The target was a nucleic acid-binding protein from Streptomyces.

Target sequence: MATYDFPQDLRDAQLALHQTRAAYEEYARTLPWSAEPLPGWEAEKQLHSGFRSSKPDSPGYTEEQHAEVARFRAELLELSSTVTTHPFWKQVERGQVVDARMRLKHQHEASEAV

Starting minibinder sequence: SAFVRIMEELLDEYEGADDAPEEAFEDLEDIVRDLRIIAEDPKERRAVLALARRIRRVVRRRVEEKARRAQ

Co-folded model of the target and the binder:
């Protein structure tokens, strides 16, 4: 059984990445369909059609929403870069690196297993 | 760009992997999802997606090779 001694900063970054992704997805559900104000449209027709879906007008993001999205984006970039480019991966045998990345990603699942 | 470099490093790792279980596809999709959120430039996003497709093909080939050997 391969076990890896992940540095604590790497473990912490992977957990934070997982949590930040989930938080962003939850927050993003509250956002308008467009970041900038855009007019909607009615279900539109040519001569005959009604099968073009409609959209309401989008107010765009508020200033707070823009700021939160920017904060999530910056945090995800920092965490993803930290995890993916971490020097630890250079210490792992090349053929094992994919297994090691999977083990790190699933560390919380092991703790949840009972 | 940094996103492309990340994906190129991952491609090299998958090409060198001893095996690639189906779980590797899920992990790849997580990486791609994160990069889609981060990448604002359409050209950069397209490059990331193209590299992701290359990685998917490598992983599929490895999974098929492993299945064939297990027979």
């Amino acid at each position: 059984m391969a076990t890896y001694d992940f540095p604590q900063d790497l473990r912490d970054a992977q957990l934070a990445l997982h949590q930040t992704r989930a938080a962003y997805e939850e927050y993003a559900r509250t956002l308008p369909w467009s970041a900038e104000p855009l007019p909607g449209w009615e279900a539109e027709k040519q001569l005959h059609s009604g099968f073009r879906s409609s959209k309401p007008d989008s107010p765009g993001y508020t200033e707070e929403q823009h700021a939160e999205v920017a904060r999530f984006r910056a945090e995800l970039l920092e965490l993803s870069s930290t995890v993916t480019t971490h020097p630890f991966w250079k210490q792992v045998e090349r053929g094992q690196v994919v297994d090691a990345r999977m083990r790190l990603k699933h560390q919380h699942e092991a703790s949840e297993a009972v | 760009s940094a996103f492309v470099r990340i994906m190129e490093e991952l491609l090299d790792e998958y090409e060198g992997a001893d095996d690639a279980p189906e779980e590797a596809f899920e992990d790849l999709e997580d990486i791609v999802r994160d990069l889609r959120i981060i990448a604002e430039d359409p050209k950069e996003r397209r490059a990331v997606l193209a590299l992701a497709r290359r990685i998917r093909r490598v992983v599929r080939r490895r999974v098929e090779e492993k299945a064939r050997r297990a027979q």

Nothing was measured; all structures and outcomes here are computed predictions.

Following Asp34Trp, the modelled complex was less stable. In the binder's second helix, Asp34 had formed a salt bridge with target Arg21. The mutant could not be placed reliably, so its contacts were unknown, though the indole may have been too bulky for the site. The starting design remained the incumbent.

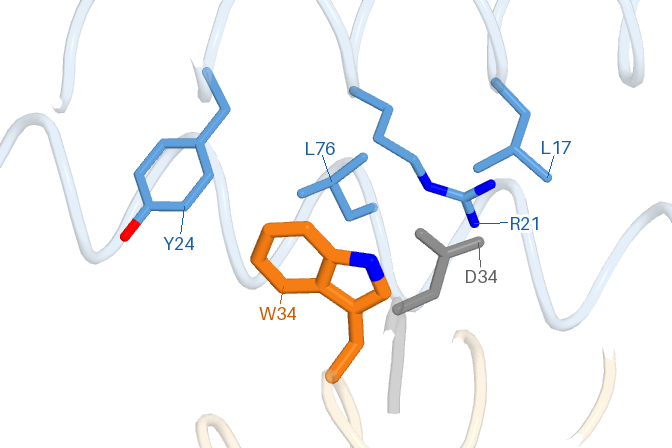
Asp34Trp, with the old side chain in gray, the new one in orange, and target Leu17, Arg21, Tyr24 and Leu76 in blue. The close-ups each come from a single predicted structure, whose polar contacts are dashed; some don't hold up in repeat predictions, and the text doesn't count them.

For Ile31Gly, the prediction was a neutral change, and it was not kept. Neither residue made steady contact with the target from this second-helix position. Elsewhere, binder Ile6 reached target Thr85, while salt bridges to target Arg94 and Arg73 were lost.

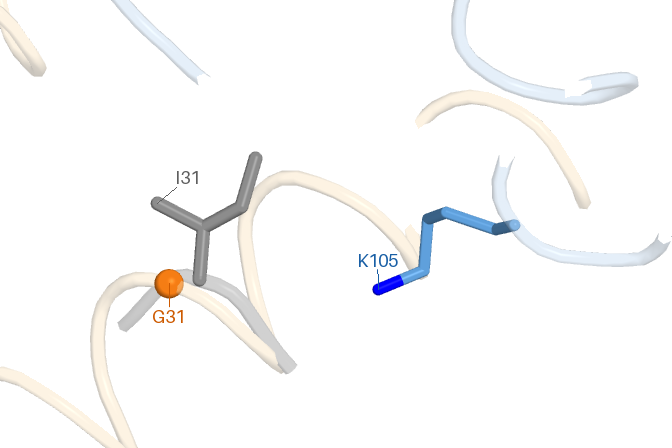
Ile31Gly, shown with target Lys105.

Carrying Ala17His, the binder had a weaker predicted interaction than the incumbent. Ala17, in the loop after the binder's first helix, had rested against target Val98. No dependable pose emerged with histidine, perhaps because its ring could not fit where a methyl group had.

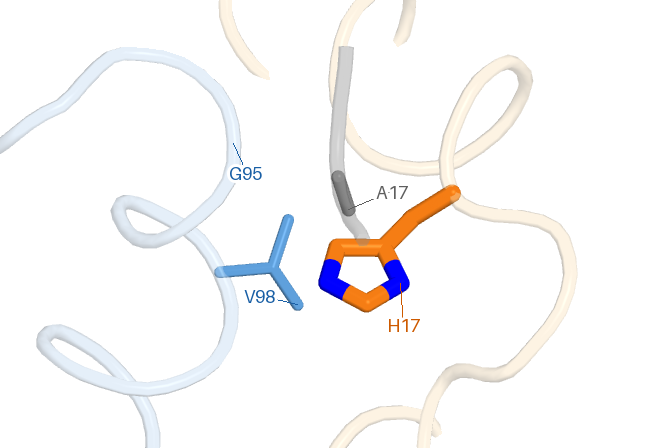
Ala17His beside target Gly95 and Val98.

Predicted affinity following Leu35Pro turned out lower. Binder Leu35 had no lasting target contact, and the mutant's placement was uncertain. Proline lacks a backbone amide hydrogen and probably disturbed the second helix, which carried several interface residues.

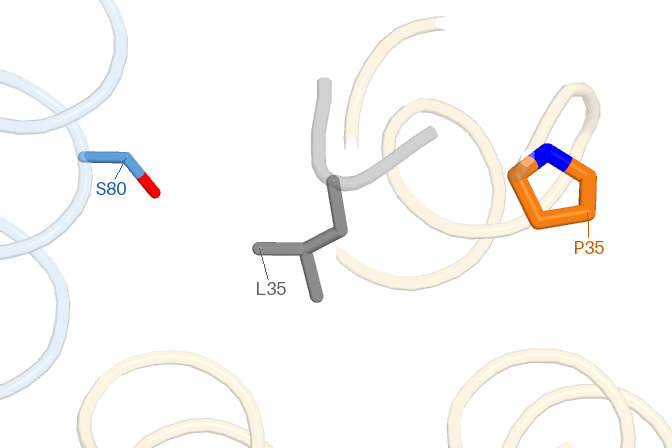
Leu35Pro laid onto the incumbent's pose, with target Ser80.

With Arg33Ala, the computed complex lost stability. Arg33, on the binder's second helix, had bridged to target Glu25 despite lying near the like-charged target Arg21. Alanine held no contact, and the salt bridge from binder Asp12 to target Arg94 also went. The arginine's attraction apparently outweighed its repulsion.

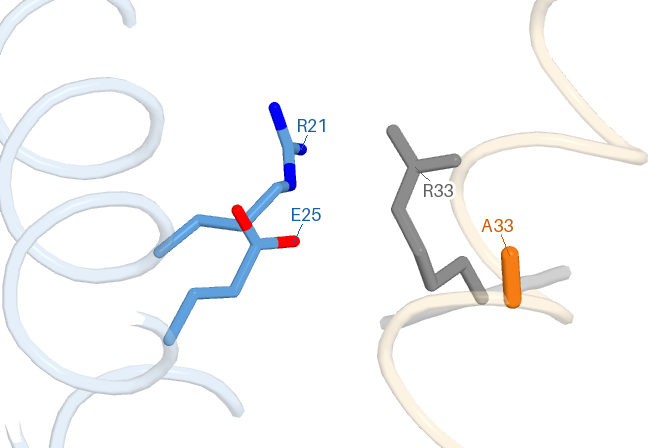
Arg33Ala with target Arg21 and Glu25.

Glu40Gln amounted to a neutral change in the prediction and was not adopted. In the loop after the binder's second helix, glutamine still lay against target Arg73 but gave up glutamate's salt bridge, suggesting that this charge pair contributed little.

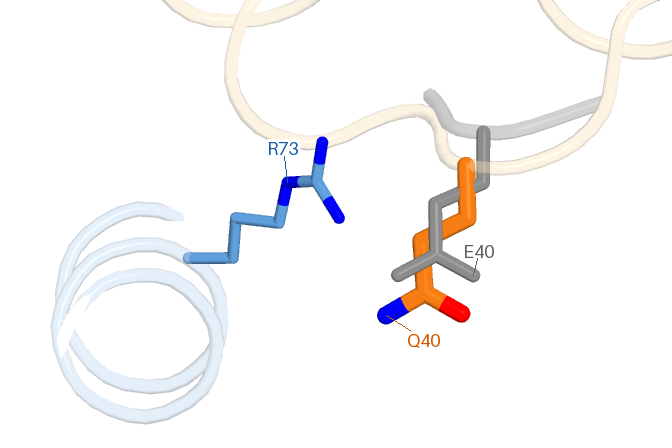
Glu40Gln next to target Arg73.

Carrying Asp34Thr, the binder was predicted to interact far more strongly than the incumbent, and the substitution was carried forward. A hydrogen bond to target Arg21 replaced the salt bridge. Binder Ala2, Glu9 and Arg33 gained packing against target Leu77, Thr84 and Arg21, respectively, while binder Phe3 eased off target Leu77 and binder Leu10 left target Arg101. A small, neutral polar residue may have suited this partly hydrophobic site better than charged aspartate or bulky tryptophan.

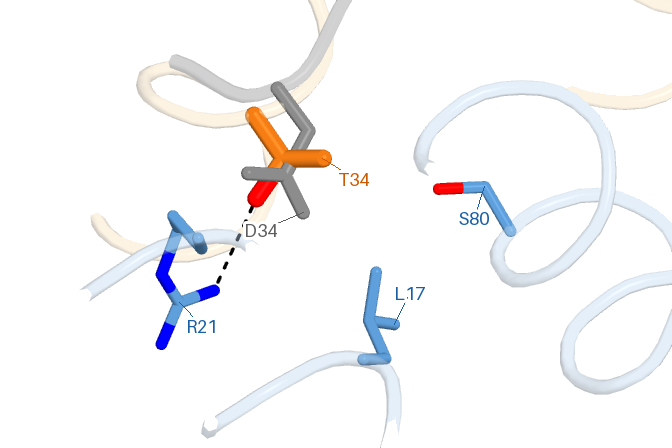
Asp34Thr among target Leu17, Arg21 and Ser80.

Computed affinity after Phe3Tyr was far lower than that of the new incumbent. In the binder's first helix, Phe3 had only grazed target Leu77; tyrosine settled against it, and binder Ala2 lost its contact there. A hydroxyl may have been costly to bury, but the contacts did not explain so large a drop.

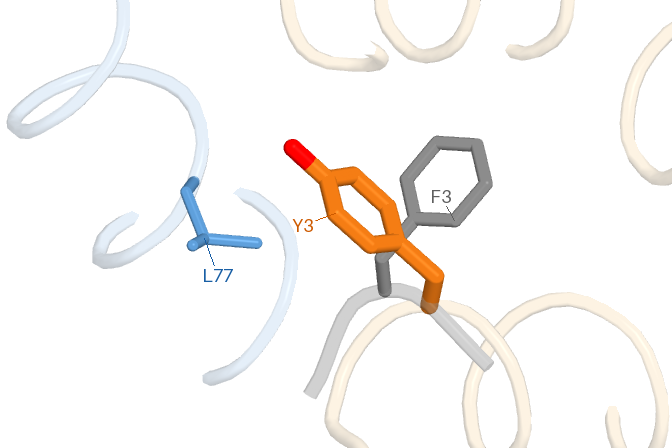
Phe3Tyr beside target Leu77.

Following Glu9Tyr, the predicted complex was much less stable. On the binder's first helix, Glu9 had touched target Thr84 and paired with target Lys90, whereas tyrosine found no steady partner. Contacts changed along the helix, and binder Asp12 lost its backbone hydrogen bond to target Arg94. Either the missing salt bridge or this rearrangement could have been responsible.

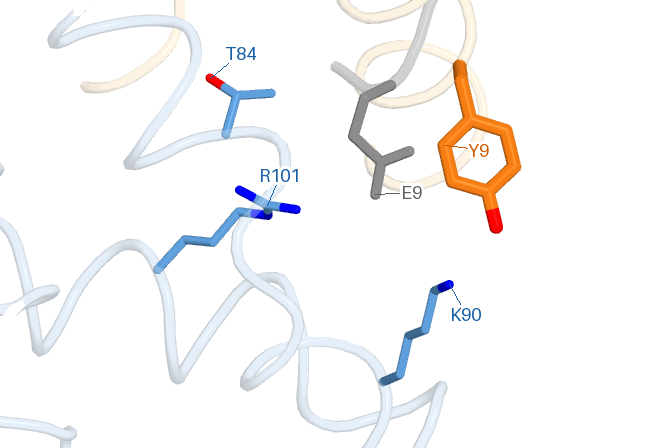
Glu9Tyr with target Thr84, Lys90 and Arg101.

The prediction for Glu13Asp was a large setback. Glu13, also on the binder's first helix, had lain against target Val97 and formed a salt bridge with target Arg101. Aspartate paired with target Arg94 instead, and binder Ile6 left target Ser80 and Ser81 for Thr85. Since the charge was conserved, side-chain reach seemed to matter in this pose.

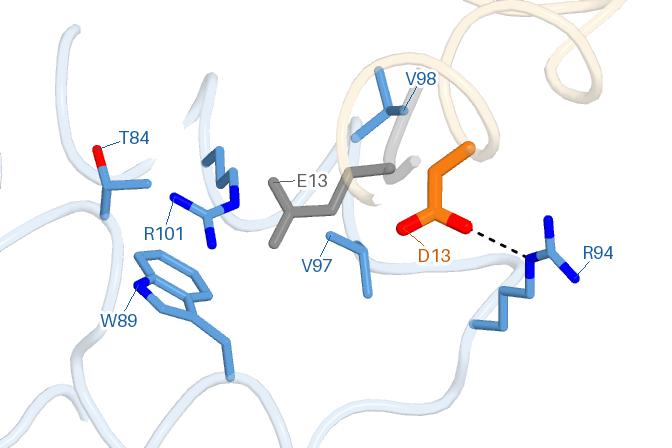
Glu13Asp amid target residues including Arg94, Val97 and Arg101.

With Asp27Phe, the binder's modelled interaction was stronger than the incumbent's, and this mutant took its place. Asp27, on the binder's second helix, had contacted target Met102 and Lys105, with a backbone hydrogen bond to the latter and a hydrogen bond to target His106. Phenylalanine instead packed against target Val83 and Arg101. The pose shifted, bringing binder Phe3 onto target Ser80, Ser81 and Thr84, while binder Ile6 left those serines. Burying a ring against valine and the aliphatic stem of arginine plausibly repaid the lost polar contacts.

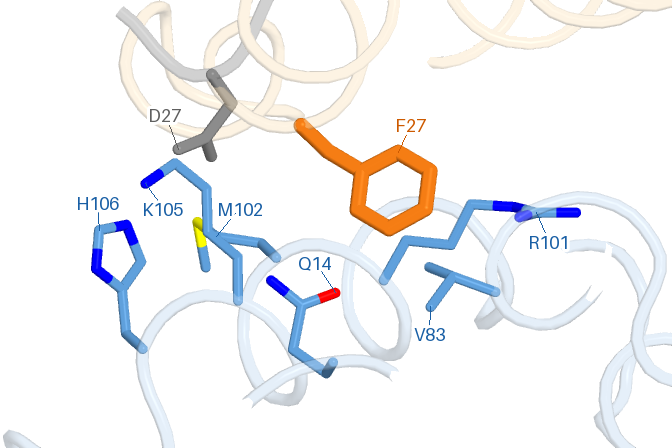
Asp27Phe with target Gln14, Val83, Arg101, Met102, Lys105 and His106.

Expected affinity following Ile31Tyr turned out far lower. Binder Ile31 had brushed target Leu17, Ser80 and Thr84 in the shifted pose. Tyrosine pressed against that threonine, while binder Phe27 moved from target Val83 to Val98 and Met102, and binder Tyr14 lost target Arg101. Given that glycine had been tolerated earlier, the likely problem was bulk displacing useful neighbours.

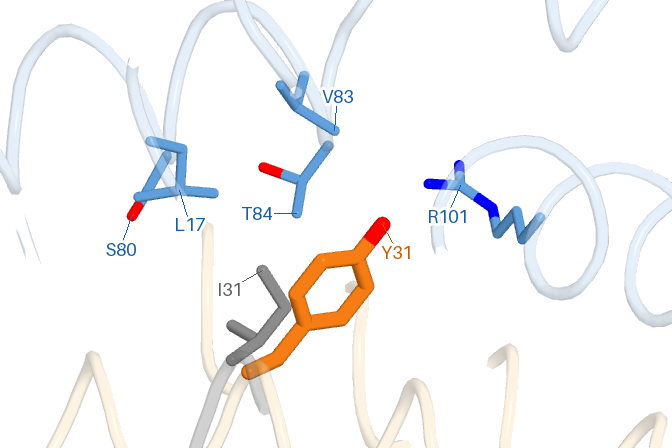
Ile31Tyr with target Leu17, Ser80, Val83, Thr84 and Arg101.

After Tyr14Phe, the modelled complex was about equally stable, so tyrosine stayed. From the binder's first helix, either ring lay against target Val98 and Arg101, implying that the hydroxyl was dispensable. Added contacts elsewhere, including binder Phe27 with target Lys105, brought no clear benefit.

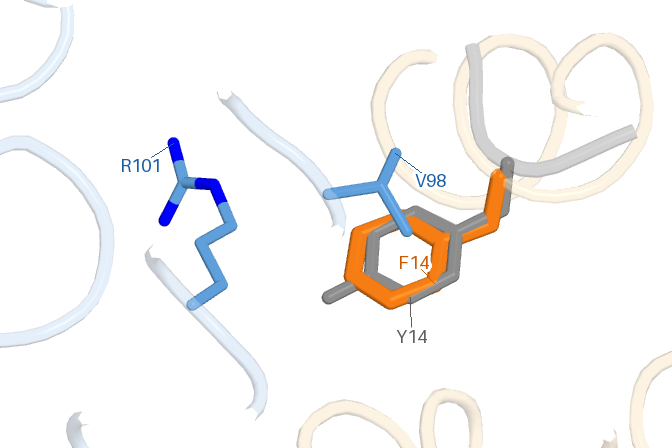
Tyr14Phe beside target Val98 and Arg101.

Ile6Val came out as a neutral change in the prediction and was set aside. Ile6, in the binder's first helix, had leaned on target Thr85, whereas the shorter valine only skimmed target Thr84 and Thr85. Close packing here appeared to add little.

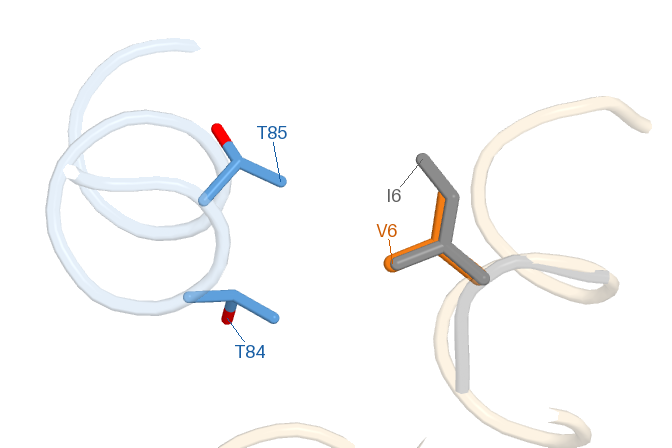
Ile6Val near target Thr84 and Thr85.

Carrying Phe27Ser, the binder had a far weaker predicted interaction than the incumbent. Serine hydrogen-bonded to the backbone of target Arg101, but the ring's packing against that residue and target Val83 vanished. Binder Phe3 also lost target Ser81 and Thr84. A restored salt bridge from binder Glu13 to target Arg101 did not compensate, supporting the inference that this site favored hydrophobic bulk over a small polar group.

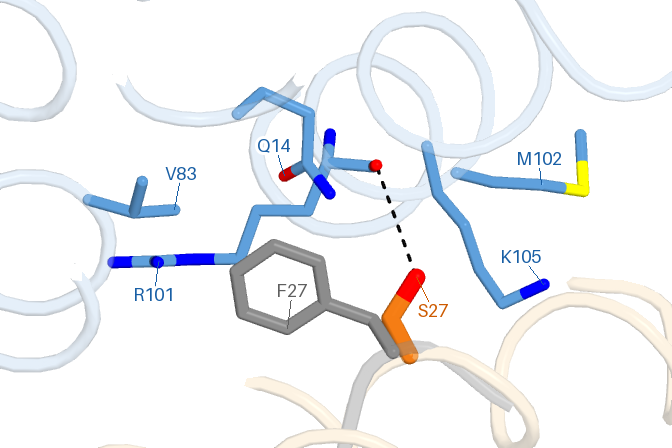
Phe27Ser with target Gln14, Val83, Arg101, Met102 and Lys105.

Predicted affinity following Glu9Thr was essentially unchanged, and the incumbent stood. Binder Glu9 no longer had a steady target contact, and threonine made none, although binder Pro21 gained one with target Met102. The contrast with Glu9Tyr may have reflected the shifted pose, the smaller side chain, or both.

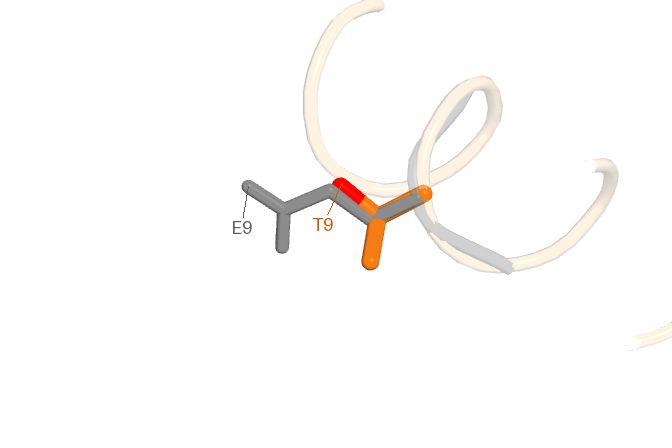
Glu9Thr, with no target residue near enough to draw.

The best design overall was Asp27Phe/Asp34Thr, which had a confidently modelled interface and was predicted to bind far better than the start.

Final sequence: SAFVRIMEELLDEYEGADDAPEEAFEFLEDIVRTLRIIAEDPKERRAVLALARRIRRVVRRRVEEKARRAQ

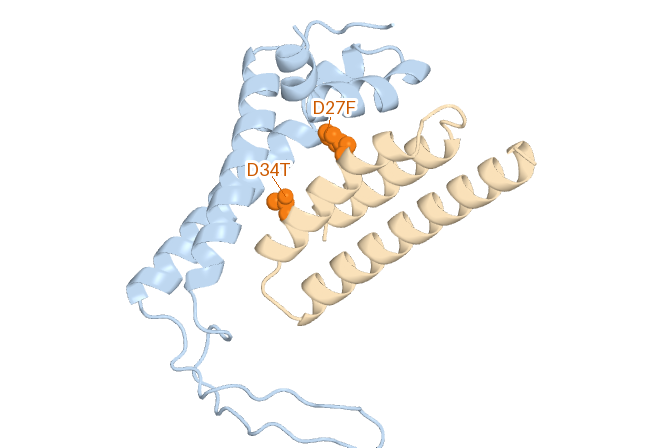
The whole final complex, with the target in pale blue, the binder in pale orange, and the Asp27Phe/Asp34Thr side chains as orange spheres.

The predictions favored a binder whose second helix offered a small, neutral hydrogen-bonding residue at position 34 for target Arg21, an aromatic ring at 27 for target Val83 and Arg101, and arginine at 33 for target Glu25. On the first helix they favored phenylalanine over tyrosine at 3, tested before the pose shifted, and accepted either ring at 14 against target Val98 and Arg101. Binder Ile37 and Ile38 covered the hydrophobic patch of target Tyr24, Leu76 and Leu77, and binder Asp30 bridged target Arg21 and Lys105, although these positions were never varied.

The predictions disfavored bulky replacements at binder positions 17, 31 and 34, serine at 27, and proline at 35 within the second helix. In the earlier pose, they also penalized shortening binder Glu13 or placing tyrosine at 9. Valine at 6, glutamine at 40 and, after the shift, threonine at 9 were tolerated without gain.